# Nanobody recognition of an antibiotic biosynthesis monooxygenase

The target was an antibiotic biosynthesis monooxygenase from Actinomycetota.

Target sequence: MDAGQAFGFLVTLEAIPGRQHDVIEFLKKARQLVEAEHGTRTWYAFRSGSTTFGIFDTFDTADDRGVHLHGEVRAALEEFGDELFSAPPVITPVEVLGSKPRT

Starting nanobody, numbered sequentially along the chain: DVQLVESGGGLVQAGGSLRLSCAASGFTRPTVYEYWGRQAPGKGREWVSGIWYEDESTAYASSVKGRFTISRDNAKNTLYLQMNNLKPEDTALYYCARPAGRHPTDLRIYWGQGTQVTVSS

Computed backbone of the complex, before any changes:
């Protein structure tokens, strides 16, 4: 297995001003949901500005990435997204060119 | 007046093949991601296969990998699913779907009415 062959998503999430804490709680729930997904190799939720958040996740295959896209996190975005985000989430499929495993 | 119309379903013997088509109309811009799903009687919807427009990368559920092939004809705005070596457990209502907006997480999903595929043993 080559570290440079992983598939991923980069997700950009823009919170409605005033809803930042609700977005943080949503992301905590999303982490719990994704822990049941065997094909999701890594998953990081992050905050990069006052209302700007994101998710970076990786998968060994495009098939596993497809399963994630149609999983419980997608369902949660559909149910709660209009309450939380000022713009539709932007999901960009990525090719992971390299990673450094935890030692 | 957005519409997705599936066709190509029918009754087929196990081991046989079918090709499904999904014609899209009324959309004012190209999609980013399209997919096939299916729903067997009494069961929830199951994702089958998806295709990304820009790089044409494809993905498949494990239950169909190696037997089904998704493809797209951009000039005809039509999505296809070639189904080979069909099994009775593939019996379902097959539907195509796309997000209403440019991104695959657009909360509004357009669905077709579906086309029935029945595989006899």
């Amino acid at each position: 297995m080559d570290a440079g062959q992983a598939f991923g998503f980069l997700v950009t999430l823009e919170a409605i001003p005033g809803r930042q804490h609700d977005v943080i709680e949503f992301l905590k729930k999303a982490r719990q949901l994704v822990e049941a997904e065997h094909g999701t190799r890594t998953w990081y939720a992050f905050r990069s500005g006052s209302t700007t958040f994101g998710i970076f996740d990786t998968f060994d295959t495009a098939d596993d990435r497809g399963v994630h896209l149609h999983g419980e996190v997608r369902a949660a975005l559909e149910e709660f997204g209009d309450e939380l985000f000022s713009a539709p989430p932007v999901i960009t499929p990525v090719e992971v060119l390299g990673s450094k495993p935890r030692t | 007046d957005v519409q997705l119309v599936e066709s190509g379903g029918g009754l087929v013997q196990a081991g046989g093949s079918l090709r499904l088509s999904c014609a899209a109309s009324g959309f004012t811009r190209p999609t980013v991601y399209e997919y096939w799903g299916r729903q067997a009687p009494g069961k929830g919807r199951e994702w089958v296969s998806g295709i990304w427009y820009e790089d044409e990368s494809t993905a498949y559920a494990s239950s169909v990998k190696g037997r089904f092939t998704i493809s797209r004809d951009n000039a005809k705005n039509t999505l296809y699913l070639q189904m080979n070596n069909l099994k009775p457990e593939d019996t379902a209502l097959y539907y195509c779907a796309r997000p209403a907006g440019r991104h695959p997480t657009d909360l509004r999903i357009y669905w077709g009415q579906g086309t029935q595929v029945t595989v006899s043993s």

All structures and binding outcomes described here were computed predictions, and none was measured in an experiment.

## 1. p.Ser57Gly

The CDR2 mutation p.Ser57Gly was predicted to weaken binding, so the starting design remained the incumbent, the best design so far. Ser57 had only grazed target Arg65, yet the glycine mutant could not be placed on the target with confidence. So light a contact hardly explained the loss; glycine may have made the loop too flexible.

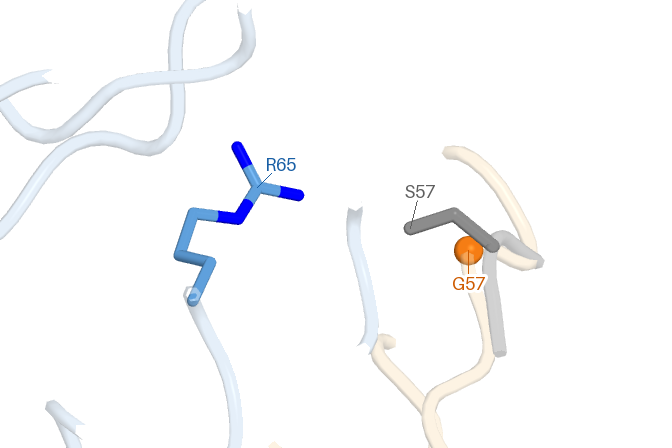
Close-up of p.Ser57Gly near target Arg65, laid onto the incumbent's pose, with the old side chain gray, the new residue orange and the target blue. Here and below, any dashes link polar atoms that lie close in one sampled model; the discussion ignores those that don't recur across predictions.

## 2. p.Tyr33Val

With p.Tyr33Val in CDR1, the nanobody was far less likely to bind, by the model. Tyr33 had rested against target Leu69 and His70, on a helix, and hydrogen-bonded to the histidine. The mutant had no reliable binding mode, probably because valine lacks both the reach of the ring and its hydroxyl group.

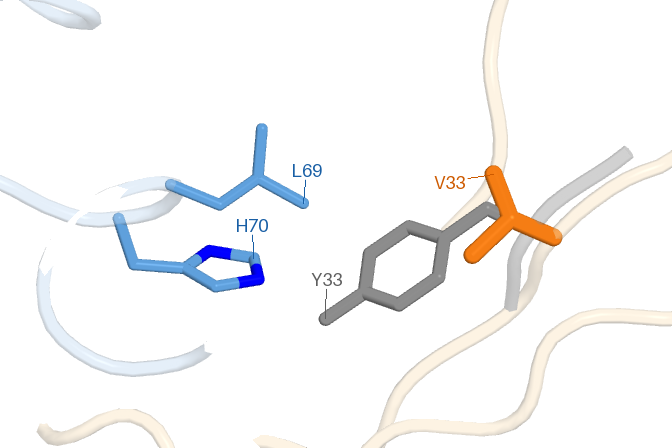
The p.Tyr33Val mutant on the incumbent's pose, with target Leu69 and His70.

## 3. p.Trp52Val

Predicted binding weakened sharply with p.Trp52Val in CDR2. The tryptophan had covered target Phe9, Leu69 and Pro93, a hydrophobic patch assembled from strands and a helix. With valine, the arrangement of the complex became uncertain. Hydrophobic character alone was apparently insufficient without the breadth of the indole ring.

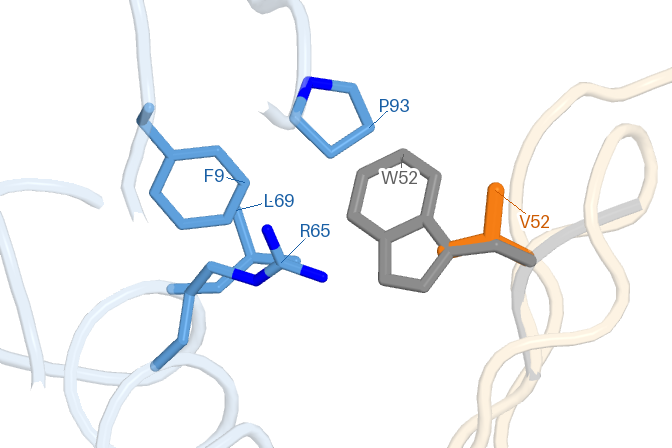
The p.Trp52Val mutant on the incumbent's pose, with target Phe9, Arg65, Leu69 and Pro93.

## 4. p.Tyr33Pro

The p.Tyr33Pro mutant was much less likely to bind, by the model. It gave up the ring that had met target Leu69 and His70, along with the hydrogen bond to the latter, and no dependable complex emerged. Proline may also have distorted CDR1, although valine had already suggested that losing tyrosine was damaging enough.

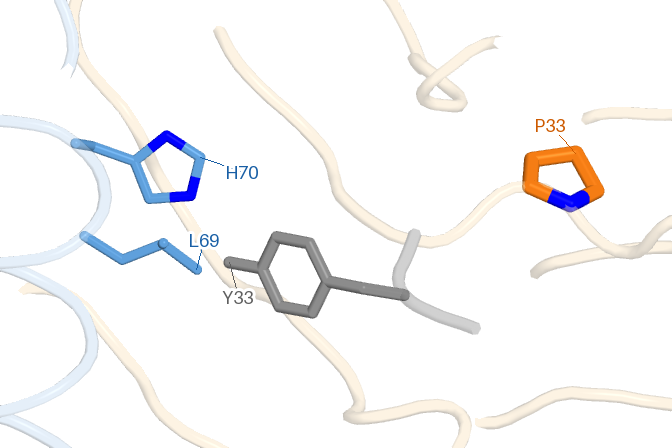
Target Leu69 and His70 beside p.Tyr33Pro, laid onto the incumbent's pose.

## 5. p.Thr58Trp

In CDR2, p.Thr58Trp was predicted to weaken binding greatly. Thr58 had made only marginal contact with target Ala62 and Asp63, and the mutant's position on the target was unresolved. The bulky indole may have disturbed the adjoining stretch of the nanobody, where Ala59 lay against target Ala62 and the Tyr60 backbone hydrogen-bonded to target Asp63.

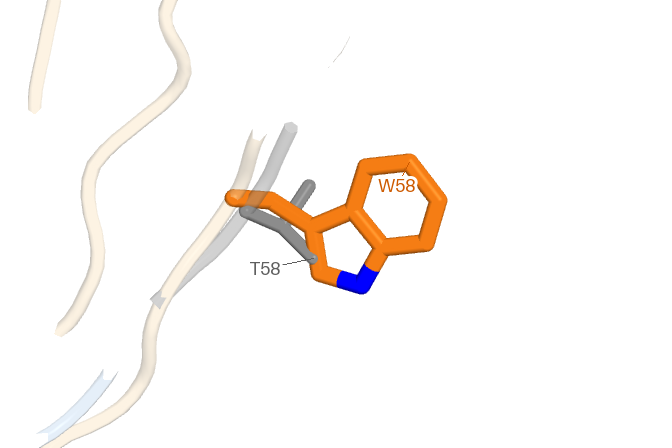
The p.Thr58Trp mutant on the incumbent's pose, with no target residue close enough to draw.

## 6. p.Tyr33Phe

The model made binding far less likely after p.Tyr33Phe. Phenylalanine retained a ring that could in principle lie against target Leu69 and His70, but it had no hydroxyl, and the mutant found no convincing placement. Because only one oxygen separated the two side chains, the result pointed to the hydrogen bond with His70 as a major part of tyrosine's contribution.

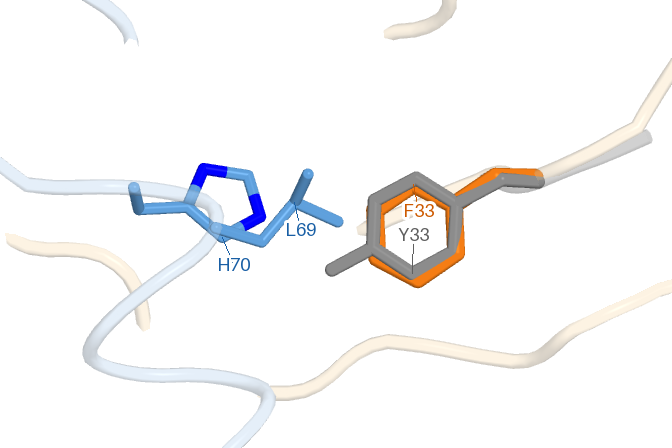
Close-up of p.Tyr33Phe on the incumbent's pose, with target Leu69 and His70.

## 7. p.Tyr35Gln

A large predicted weakening of binding followed p.Tyr35Gln in CDR1. Tyr35 had pressed against target His70, which the nanobody's Tyr33 and Trp47 also contacted. The glutamine mutant gave no trustworthy complex, suggesting that a flexible amide could not replace one wall of this aromatic enclosure.

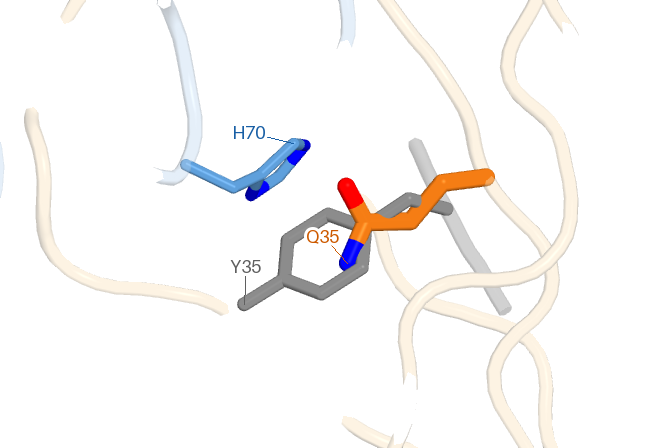
Close-up of p.Tyr35Gln with target His70.

## 8. p.Thr105Ile

The CDR3 mutation p.Thr105Ile was predicted to strengthen binding, and this mutant became the incumbent. Thr105 had hydrogen-bonded to the backbone of target Pro89 and leaned on target Ile91. Isoleucine only brushed those residues, and the nanobody's His103 lost its contact with target Val90. The contacts therefore did not explain the gain, though a nonpolar side chain may have suited this hydrophobic stretch.

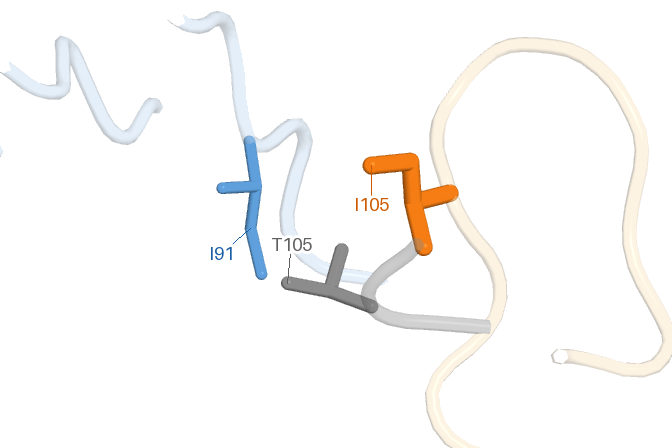
Close-up of p.Thr105Ile with target Ile91, the earlier nanobody laid onto the new pose.

## 9. p.Glu54Lys

Reversing a CDR2 charge with p.Glu54Lys left the nanobody far less likely to bind, by the model. Glu54 had no consistent partner on the target, and the mutant could not be positioned reliably, so direct contacts offered no explanation. Repulsion from target Arg65 or an altered loop shape were possible causes.

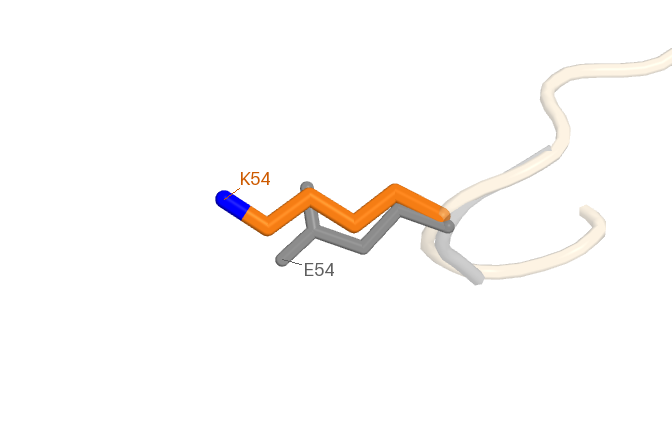
The p.Glu54Lys mutant on the incumbent's pose, with no target residue within drawing distance.

## 10. p.Ile109Asn

With p.Ile109Asn in CDR3, the nanobody was more likely to bind, by the model, and the mutation was carried forward. Both side chains merely skimmed target Arg74 and Glu78. Nearby, however, the nanobody's Leu107 gained a backbone hydrogen bond to target Arg74 and contact with target Ile91. The benefit thus seemed indirect, perhaps arising from a better seating of the loop.

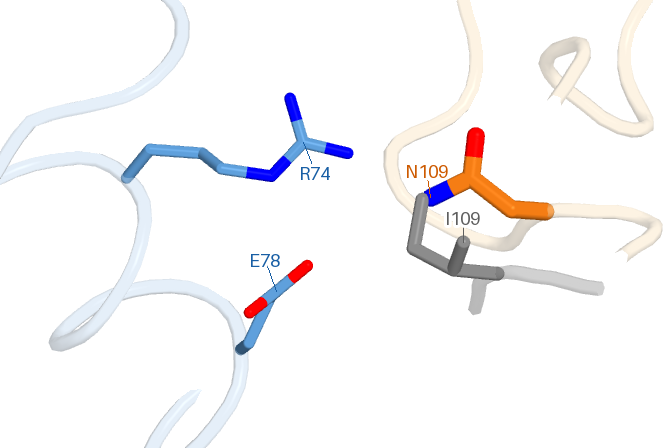
Close-up of p.Ile109Asn with target Arg74 and Glu78.

## 11. p.Trp52Arg

The mutation p.Trp52Arg was predicted to weaken binding severely. In the incumbent, Trp52 lay across target Phe9, Arg65, Leu69 and Pro93; with arginine, no well-defined complex was obtained. Arginine offered length, but brought a positive charge to a largely nonpolar patch beside another arginine. Together with valine, it suggested a need for a broad aromatic surface.

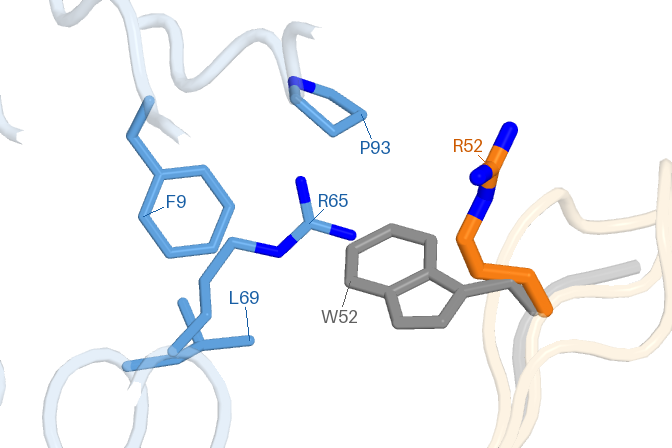
Target Phe9, Arg65, Leu69 and Pro93 around p.Trp52Arg, laid onto the incumbent's pose.

## 12. p.Pro104Arg

Predicted binding was essentially unchanged by p.Pro104Arg in CDR3, and the incumbent stood. Arginine lay against target Val90 and Thr92 as proline had, presumably using the nonpolar part of its side chain. Elsewhere in the nanobody, Ile105 gained contact with target Leu69, while Leu107 lost its backbone hydrogen bond to target Arg74. These changes may have offset each other.

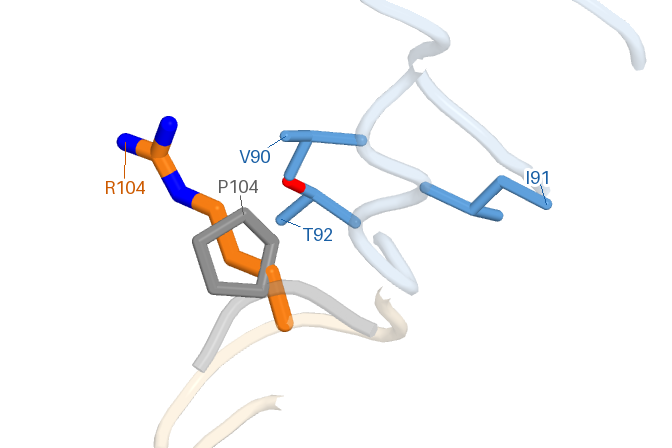
Close-up of p.Pro104Arg with target Val90, Ile91 and Thr92.

## 13. p.Pro104Val

The p.Pro104Val mutant was about as likely to bind as the incumbent, by the model, and was not retained. Valine contacted target Ile91 in place of Val90 and Thr92, and the bond between the nanobody's Leu107 backbone and target Arg74 again disappeared. With three dissimilar residues faring alike, position 104 appeared tolerant.

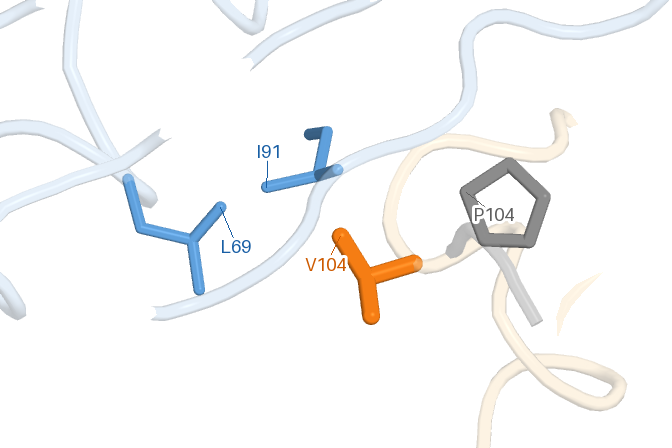
Close-up of p.Pro104Val with target Leu69 and Ile91, the incumbent laid onto the mutant's pose.

## 14. p.Tyr33Met

After p.Tyr33Met, binding was far less likely, by the model. Tyrosine's contacts with target Leu69 and His70 gave way to an uncertain complex. Methionine is long and hydrophobic but cannot reproduce the hydroxyl's hydrogen bond to His70. Valine, proline and phenylalanine shared that deficiency, making it the simplest explanation for all four results.

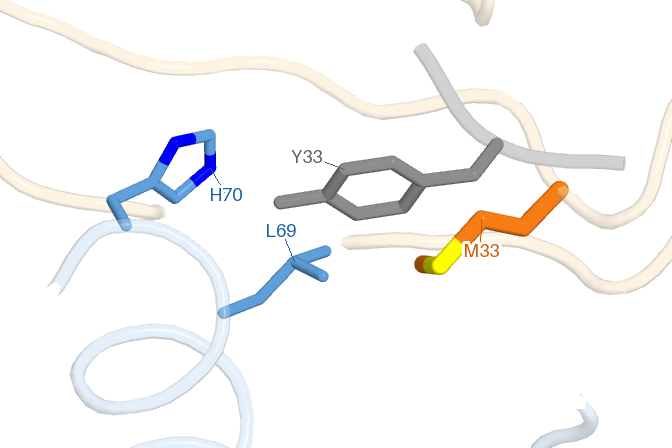
Close-up of p.Tyr33Met with target Leu69 and His70.

## 15. p.Asp55Glu

Lengthening a CDR2 side chain through p.Asp55Glu strengthened predicted binding and produced a new incumbent. Aspartate had made no lasting contact, whereas glutamate formed a salt bridge with target Arg65. The extra methylene group probably brought the same negative charge within reach. The nanobody's Asp106 also came to rest against target Pro88.

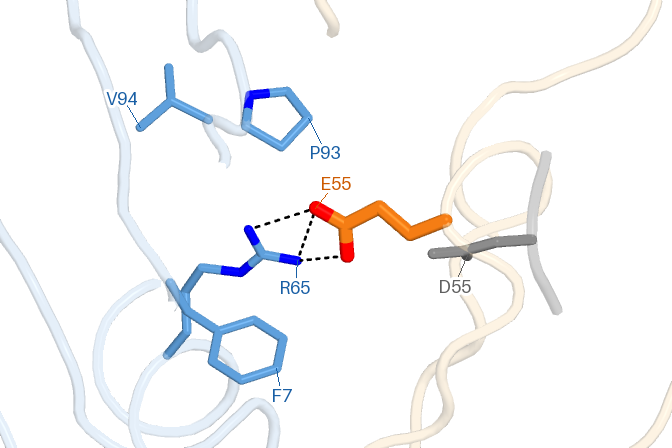
Close-up of p.Asp55Glu with target Phe7, Arg65, Pro93 and Val94.

## 16. p.Glu55Ile

At the same position, p.Glu55Ile was predicted to weaken binding, so glutamate stayed. Isoleucine exchanged the salt bridge with target Arg65 for nonpolar contact with target Pro93, and the nanobody's Trp52 lost its packing against target Leu69. The new hydrophobic contact apparently did not repay those losses.

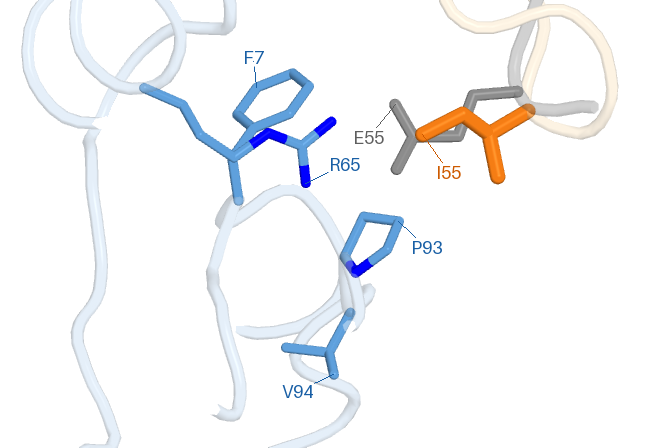
Target Phe7, Arg65, Pro93 and Val94 around p.Glu55Ile.

## 17. p.Asp106Arg

The CDR3 charge reversal p.Asp106Arg made binding more likely, by the model, and joined the incumbent. Aspartate had sat against target Pro88, while arginine only lightly touched target Pro89 and Val90. No new salt bridge or hydrogen bond accounted for the gain. Longer-range attraction to a target rich in acidic residues was one possibility.

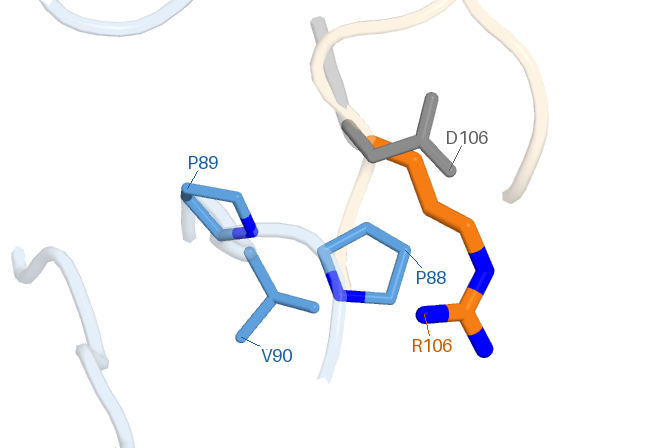
Close-up of p.Asp106Arg with target Pro88, Pro89 and Val90.

## 18. p.Arg106Ile

The p.Arg106Ile mutant was less likely to bind, by the model, and arginine was kept. Glancing contact shifted from target Pro89 and Val90 to Pro88 and Pro89. The nanobody's Tyr33, His103 and Ile105 gained packing against target His70, Val90 and Pro89, respectively. However, its Pro104 left target Val90, and two of the incumbent's backbone hydrogen bonds vanished: Ile105 to target Ile91, and Leu107 to target Arg74. Those bonds may have mattered more than the added packing.

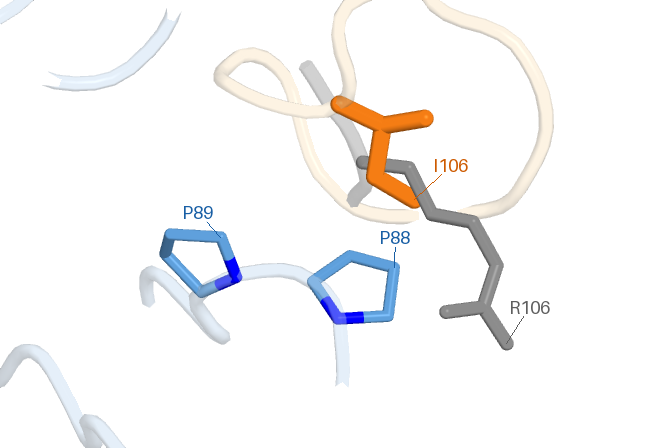
Close-up of p.Arg106Ile with target Pro88 and Pro89, the incumbent laid onto the mutant's pose.

## 19. p.Leu107Gln

In CDR3, p.Leu107Gln greatly weakened predicted binding and was set aside. Leucine had nestled against target Arg74 and Leu77, with its backbone hydrogen-bonded to Arg74; glutamine scarcely reached target Glu78. The nanobody's Ile105 also lost its backbone bond with target Ile91, although Tyr33 gained packing against target His70. Leucine probably served as a hydrophobic anchor for the loop, a role that a polar amide could not fill.

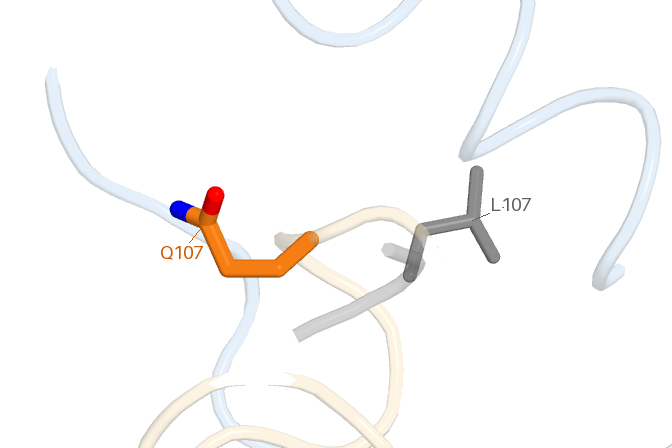
Close-up of p.Leu107Gln, the incumbent laid onto the mutant's pose, with no target residue near enough to draw.

## What the predictions favored

The best design combined p.Asp55Glu, p.Thr105Ile, p.Asp106Arg and p.Ile109Asn. By the model, it was far more likely to bind than the starting nanobody, and its interface was predicted with confidence.

Final sequence: DVQLVESGGGLVQAGGSLRLSCAASGFTRPTVYEYWGRQAPGKGREWVSGIWYEEESTAYASSVKGRFTISRDNAKNTLYLQMNNLKPEDTALYYCARPAGRHPIRLRNYWGQGTQVTVSS

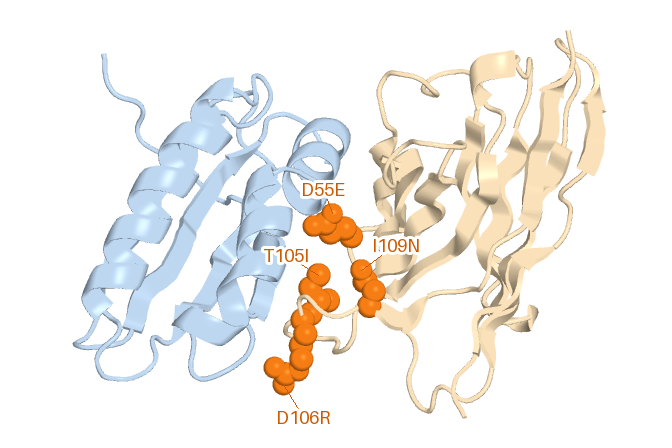
The whole final complex, with the target pale blue, the nanobody pale orange and the side chains that differ from the start as orange spheres.

The predictions favored aromatic side chains around target His70, supplied by the nanobody's Tyr33, Tyr35 and Trp47, with a hydrogen-bonding hydroxyl at position 33. They also favored the broad ring of Trp52 over target Phe9, Leu69 and Pro93, and an acid at position 55 long enough to reach target Arg65. The nanobody's Ala59 met target Ala62, while its Tyr60 backbone and Lys65 side chain engaged target Asp63; like Trp47, these residues were never varied.

In CDR3, the preferred arrangement had hydrophobic Leu107 against target Arg74 and Leu77, and Ile105 against target Ile91, each secured by a backbone hydrogen bond. Arg106 and Asn109 were favored in this loop despite little direct contact, and position 104 accepted proline, arginine or valine.

The nanobody changes to avoid, on these predictions, were replacing the aromatic residues at positions 33, 35 and 52, making position 107 polar, and exchanging the charges at 55 or 106 for isoleucine. Lysine at 54, glycine at 57 and tryptophan at 58 were also disfavored, so sparse contact with the target did not make a CDR2 position free to vary.